The target is 6-carboxy-5,6,7,8-tetrahydropterin synthase.

Target sequence: MFSLTVRRHFMIAHSLPREAFGPAQGLHGATFVAEVTFRRRALNDDAIVLDIGAAGGLIEEVLAGLNYKNLDEHPDFAGKLSTTEALAQYIAEAVAAKVRGSLDGRELAGLAVTLRENPDAWASFSLDFDAA

Starting minibinder: GLSQEEDNEFAFLIVKVLQEYGLSDLQSEEYASDDDLWEEFQETGLRLLHESPESFVEYLKENA

Computed backbone of the complex, before any changes:
Amino acid sequence: MFSLTVRRHFMIAHSLPREAFGPAQGLHGATFVAEVTFRRRALNDDAIVLDIGAAGGLIEEVLAGLNYKNLDEHPDFAGKLSTTEALAQYIAEAVAAKVRGSLDGRELAGLAVTLRENPDAWASFSLDFDAA
Amino acid sequence: GLSQEEDNEFAFLIVKVLQEYGLSDLQSEEYASDDDLWEEFQETGLRLLHESPESFVEYLKENA
């Protein structure tokens, strides 16, 4: 299995209004490092998984909807908790929708997003495109 | 680089200031993908935000 990972930073404000989250219940800022991994079983005709510039562009389009935003006011998170896990799934599904519109994208075996809010902990969401 | 607390503070302040100035859709892709530019942006940006929101906004417009 071949993989390509592209890394981008983005920043948000949000609140997580559940007792389990303690201080994070109040509005606060967070910086995320998004690591987006594309998986492919066989390389394409250029001997790559996916063009890095094209992958970066798709990721940046998705992240532009989140970057510098208060997620409490974001329509896609209305009535939902914007946890690191939820954001990883949101980004993965949005990037998958964009990349699979191309021939190379349709040949991917999968996609994963890992979000790192700090260097000691991270959350991930994975999509498998080869599922029955 | 910034401590975790400073990192959270910078993210909170940049979101608030850009929303206040109607600049929430401003994107600066070069520091999003370059670790050295990212560190410089965080350190400079937080310092300017502590001086005044206007100082930070001027910095963004000059380097956008």

Every structure and outcome here comes from computation, with nothing measured in an assay.

The first candidate is V15T, made on the starting design as the template. Val15, in the binder's first helix, sits against the target's Ile12, Ala13, Tyr68, Lys69 and Asn70. Versus the template, V15T is predicted to bind about equally well. Threonine keeps these contacts except Ile12, probably because it has nearly the same branched shape as valine. Val15 stays.

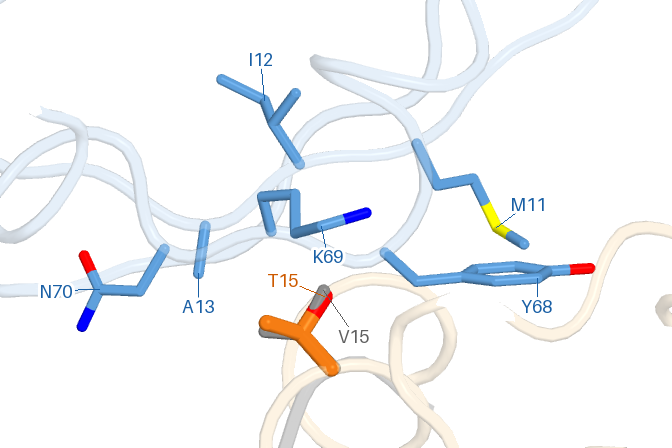
V15T, with the old side chain in gray, the new one in orange, and target residues including Ile12, Ala13 and Tyr68 in blue. Dashes in these pictures mark polar contacts in a single prediction; a bond that most other predictions lack is treated as absent in the text.

L60F changes a leucine in the binder's fourth helix that has no consistent contact with the target. The likely effect is that binding gets stronger. Phe60 reaches the target's Tyr68, so the larger ring plausibly adds packing across a gap that leucine cannot span. This candidate becomes the template.

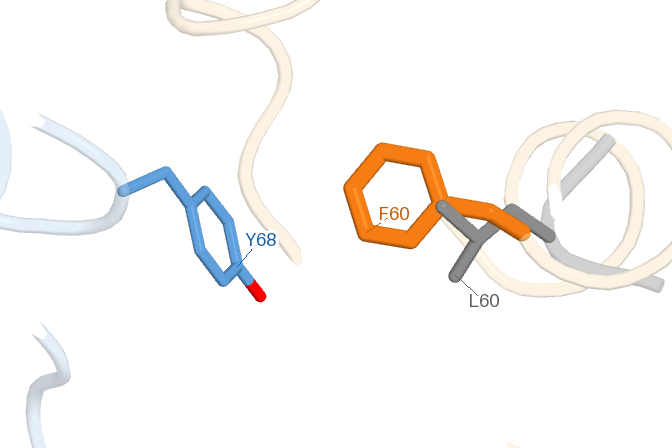
L60F beside the target's Tyr68.

V15I + Q27F alters the binder's Val15, with its contacts around target Ala13 and Lys69, and its loop residue Gln27, which touches target Ala64 and Tyr68 and hydrogen-bonds to Asn67. With this pair, predicted binding goes down sharply. Ile15 loses target Lys69 and Asn70, while Phe27 lies against target Glu60, Leu63, Ala64 and Asn67 without the hydrogen bond. Binder Asn8 picks up target Gly29, but binder Gln19 loses its hydrogen bond to target Glu73, and binder Ser24 its packing against target Lys69. The added bulk may shift the binder, though neither replacement can be blamed separately.

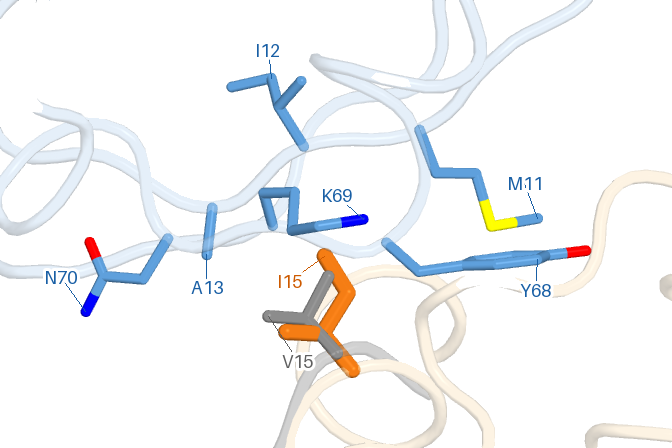
V15I among target residues Ile12, Ala13, Tyr68, Lys69 and Asn70.

Next is A11I. The binder's Ala11, in the first helix, rests on the target's Met11, Gly29 and Ala30. A11I is expected to weaken binding greatly. The binder can no longer be placed reliably, so there are no new contacts to read. The helix probably lies too close to the target here to admit a larger side chain.

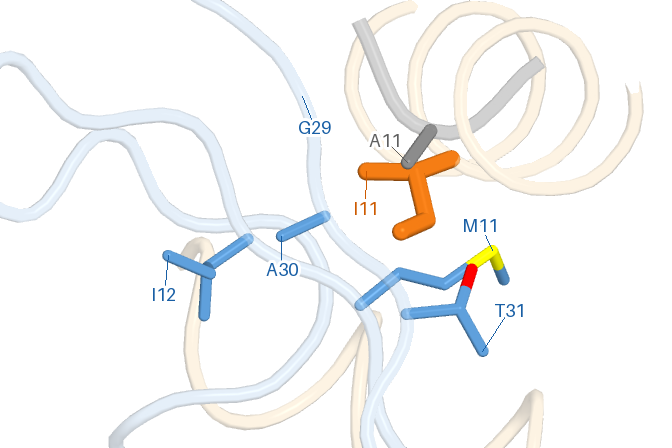
A11I overlaid on the template's pose, with target Met11, Gly29 and Ala30.

In D7Q + D36E, the binder's first-helix Asp7 starts out hydrogen-bonded to target Thr31, while its third-helix Asp36 has no lasting contact. Versus the template, the pair is predicted to bind better. Gln7 only grazes Thr31, and Glu36 still has no regular partner. Elsewhere, binder Asn8 meets target Gly29, binder Asp35 hydrogen-bonds to target His9, and binder Trp38 reaches target Phe10. The binder may be settling more closely against these strand residues, but the credit cannot be divided. Both replacements enter the template.

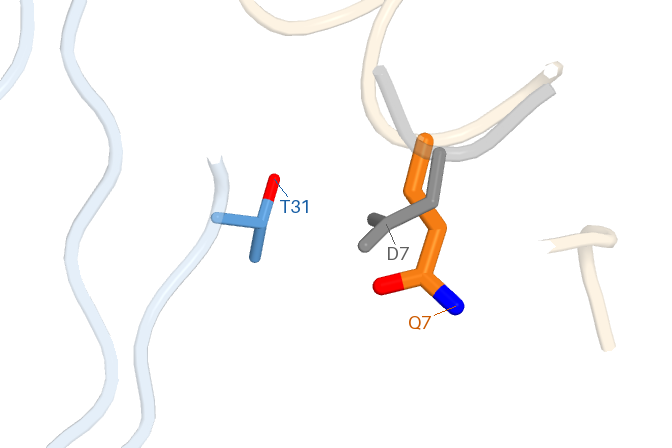
D7Q next to the target's Thr31.

D25A + Q42R replaces the binder's loop residue Asp25, which forms a salt bridge with target Lys69, and its third-helix Gln42, which brushes target Thr31. The likely effect is that binding gets much weaker. No dependable bound arrangement emerges. Alanine cannot keep the salt bridge, which is one possible cause, but this candidate does not separate that from the effect of the arginine.

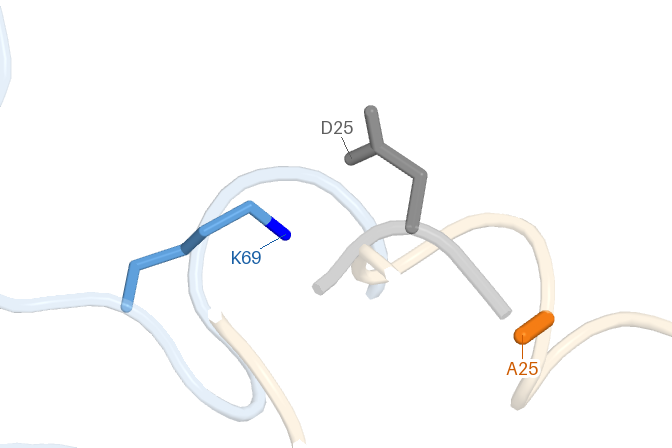
D25A overlaid on the template's pose, with target Lys69.

F41D changes the binder's Phe41, which leans on target Tyr68 from the third helix. Here, modelled binding goes down steeply. Asp41 holds no stable contact, binder Ile14 comes off target Met11, and binder Glu29 moves away from target Glu60. Putting a short, charged group in place of a ring probably disrupts the hydrophobic cluster around Tyr68.

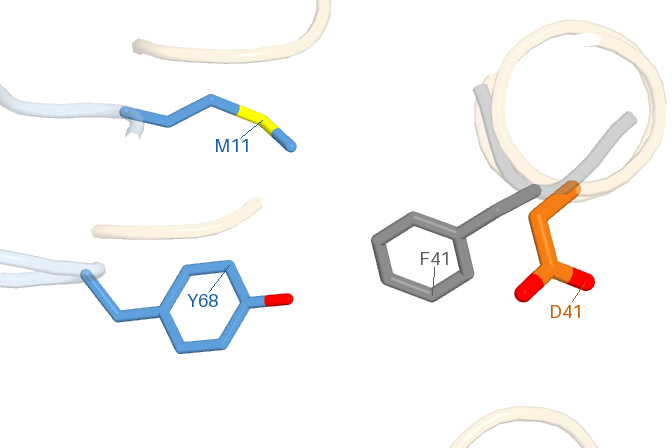
F41D with the target's Met11 and Tyr68.

L26Y + E29Y involves the binder's Leu26, a loop residue in faint contact with target Tyr68, and its second-helix Glu29, which lies against the similarly charged target Glu60. The pair is expected to weaken binding severely. The prediction yields no trustworthy placement. Removing a charge repulsion might seem helpful, but one or both tyrosines may be too bulky for this stretch.

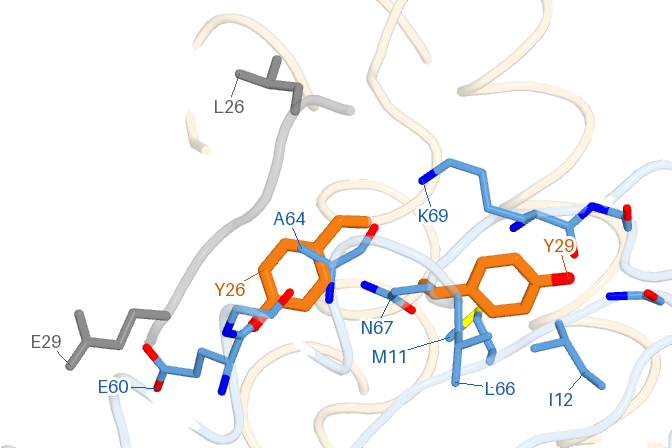
L26Y + E29Y overlaid on the template's pose, with target residues including Met11, Glu60, Ala64 and Asn67.

L18M swaps the binder's Leu18, a first-helix residue touching target Tyr68. Versus the template, it is predicted to bind far worse. Met18 still touches Tyr68, but binder Ile14 loses target Met11, and binder Ser24 loses both its packing and its backbone hydrogen bond with target Lys69. Leucine's branched shape may brace the surrounding interface in a way that flexible methionine does not.

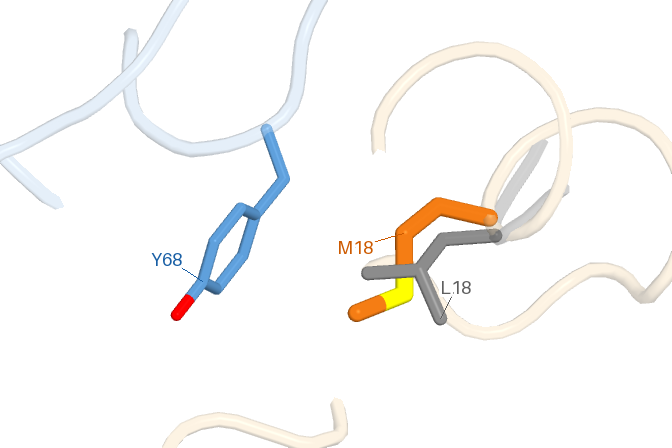
L18M beside the target's Tyr68.

In F10Y + S24K, the binder's first-helix Phe10 lies on target Met11, and its loop residue Ser24 holds target Lys69 through packing and a backbone hydrogen bond. The likely effect is that binding gets weaker. Both new residues keep those contacts, so the contacts do not explain the drop. A positive charge near Lys69 or a poorly accommodated hydroxyl could be responsible.

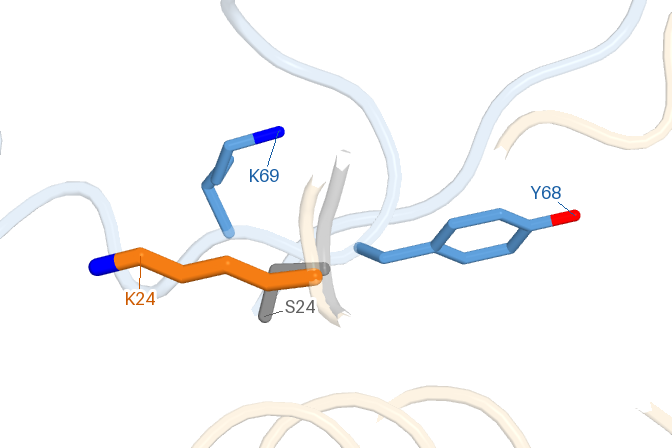
S24K with the target's Tyr68 and Lys69.

Q42R now comes alone, at the binder glutamine that skims target Thr31. On this replacement, computed binding goes down a long way. Arg42 touches Thr31 just as lightly, but binder Gln19 loses its hydrogen bond to target Glu73, and binder Ser24 lets go of target Lys69. The harm seems indirect, perhaps through a change in how the binder sits. Arginine could therefore account for much of the D25A + Q42R result.

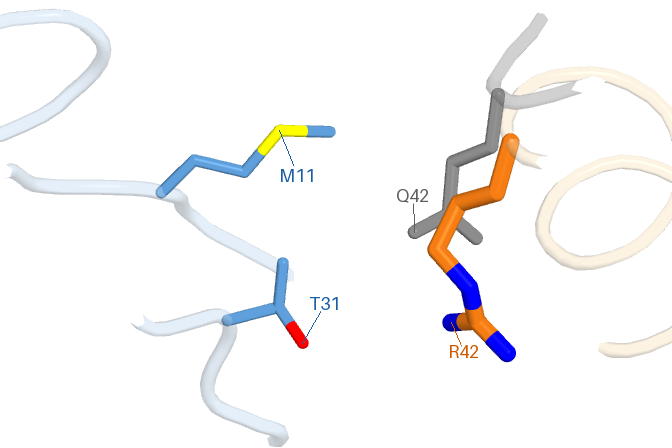
Q42R near the target's Met11 and Thr31.

D25L replaces the binder's loop aspartate that pairs with target Lys69. It is expected to weaken binding substantially. Leu25 contacts target Tyr68 instead, and the salt bridge disappears, along with binder Ser24's hold on Lys69 and binder Ala11's contact with target Ala30. The negative charge probably anchors this loop, which also fits the candidate containing D25A.

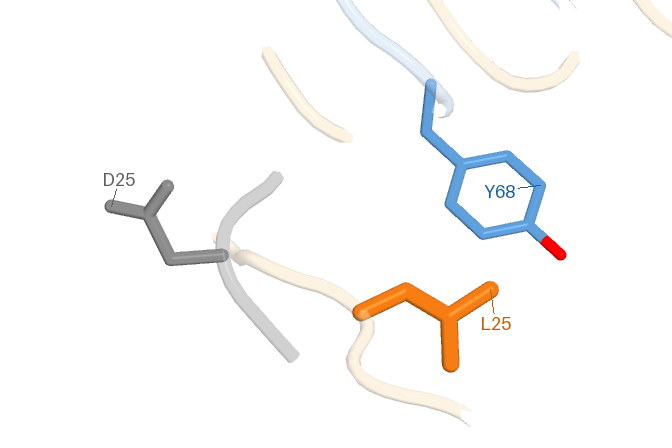
D25L with target Tyr68, the template binder overlaid on the candidate's pose.

A11L returns to the binder alanine that faces target Met11, Gly29 and Ala30. Versus the template, it is predicted to bind much worse. As with isoleucine, no reliable complex results. The two side chains branch at different points yet fare alike, which suggests that size is the problem.

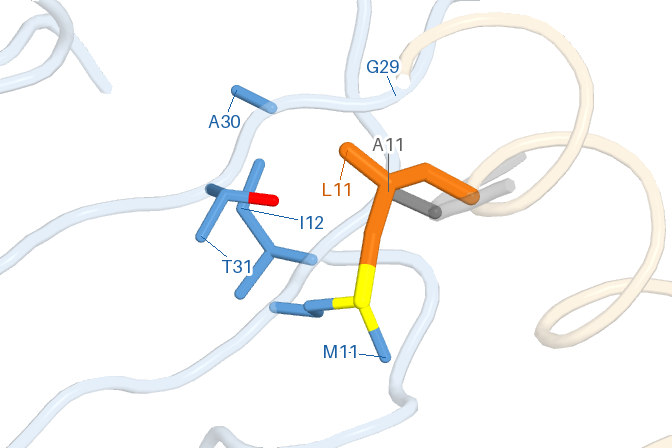
A11L among the target's Met11, Gly29 and Ala30.

W38E changes the binder's third-helix Trp38, which spreads over target His9, Phe10, Met11 and Thr31. The likely effect is that binding gets far weaker. Glu38 retains only His9, and although binder Gln42 now reaches target Met11, binder Ile14 loses it. A narrow, charged side chain presumably cannot cover these strands as the broad indole ring does.

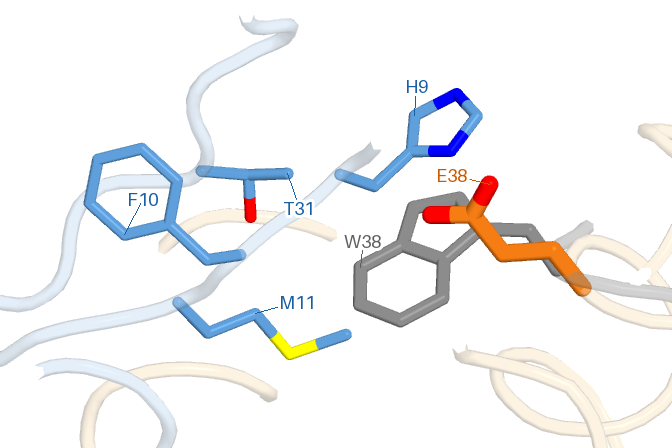
W38E with the target's His9, Phe10, Met11 and Thr31.

N8D alters the binder's first-helix Asn8, which rests against target Gly29. With this one, predicted binding stays about where it is. Asp8 keeps that contact but brings a negative charge near target Glu117, and binder Trp38 loses target Phe10. The similar shape apparently suffices despite these changes. The template keeps Asn8.

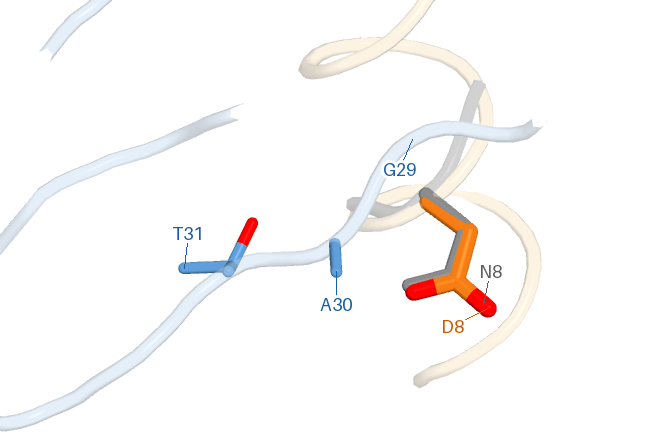
N8D beside the target's Gly29, Ala30 and Thr31.

Y31W replaces the binder's second-helix Tyr31, which has only a glancing contact with target His9. It is expected to improve binding. Trp31 lightly touches both His9 and Tyr68 on the target. The larger ring may fill space between them or steady the binder itself, though such faint contacts explain little. Y31W joins the template.

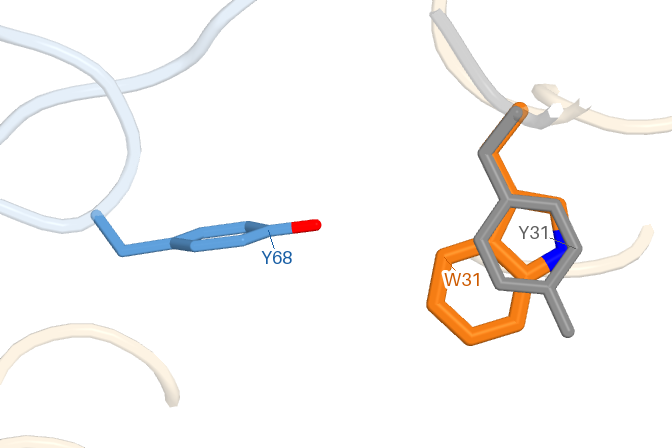
Y31W with the target's Tyr68.

Q42G revisits the binder's Gln42 and its marginal contact with target Thr31. Versus the template, it is predicted to bind far worse, and the binder's position becomes uncertain. Glycine tends to destabilize helices, but helix-friendly arginine also does poorly here. Gln42 may therefore help maintain the binder's shape in a way its target contacts do not reveal.

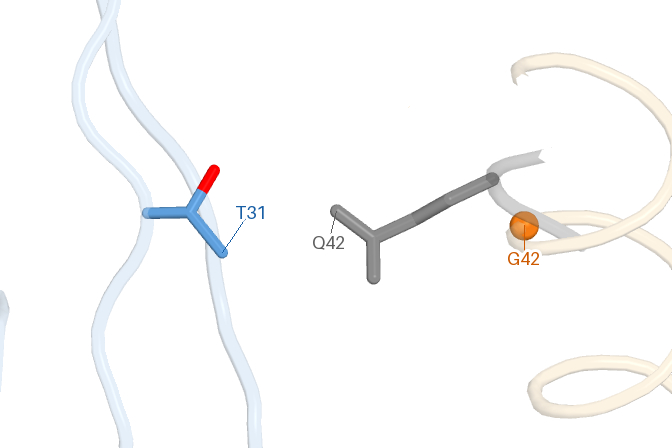
Q42G overlaid on the template's pose, with target Thr31.

The best design carries D7Q + Y31W + D36E + L60F. It has a confidently modelled interface and is predicted to bind far better than the start.

Final sequence: GLSQEEQNEFAFLIVKVLQEYGLSDLQSEEWASDDELWEEFQETGLRLLHESPESFVEYFKENA

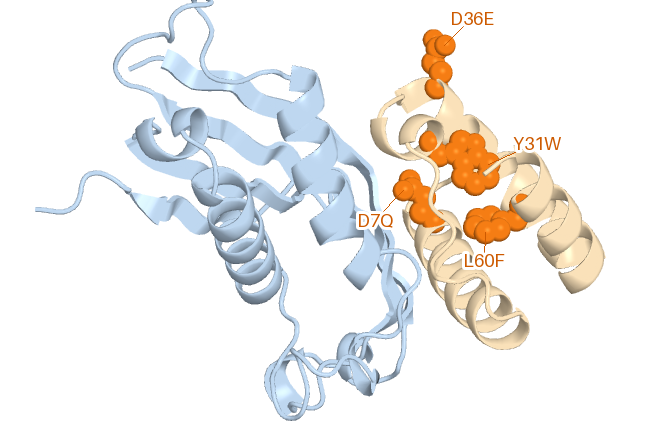
The whole final complex, with the target in pale blue, the binder in pale orange, and the side chains that differ from the start as orange spheres.

For this target, the predictions favor hydrophobic packing around its Tyr68 and Met11. The binder's Ile14, Val15, Leu18, Phe41 and Phe60 gather around Tyr68, while its Phe10, Ala11, Ile14 and Trp38 cover Met11. On the binder, that means a very small side chain at 11, a valine-sized one at 15, leucine at 18, and large aromatics at 38, 41 and 60, with tryptophan also preferred at 31.

The favored designs also keep polar anchors, linking binder Ser24 and an acidic Asp25 to target Lys69, binder Gln19 to target Glu73, binder Gln27 to target Asn67, and binder Asp35 to target Arg7 and His9. D7Q + D36E is supported only as a pair.

The predictions argue against bulk at binder position 11, methionine at 18, losing the charge at 25, acidic residues at 38 or 41, and arginine or glycine in place of Gln42, however little it touches. They also disfavor V15I + Q27F, L26Y + E29Y and F10Y + S24K, without showing which member of each pair is responsible.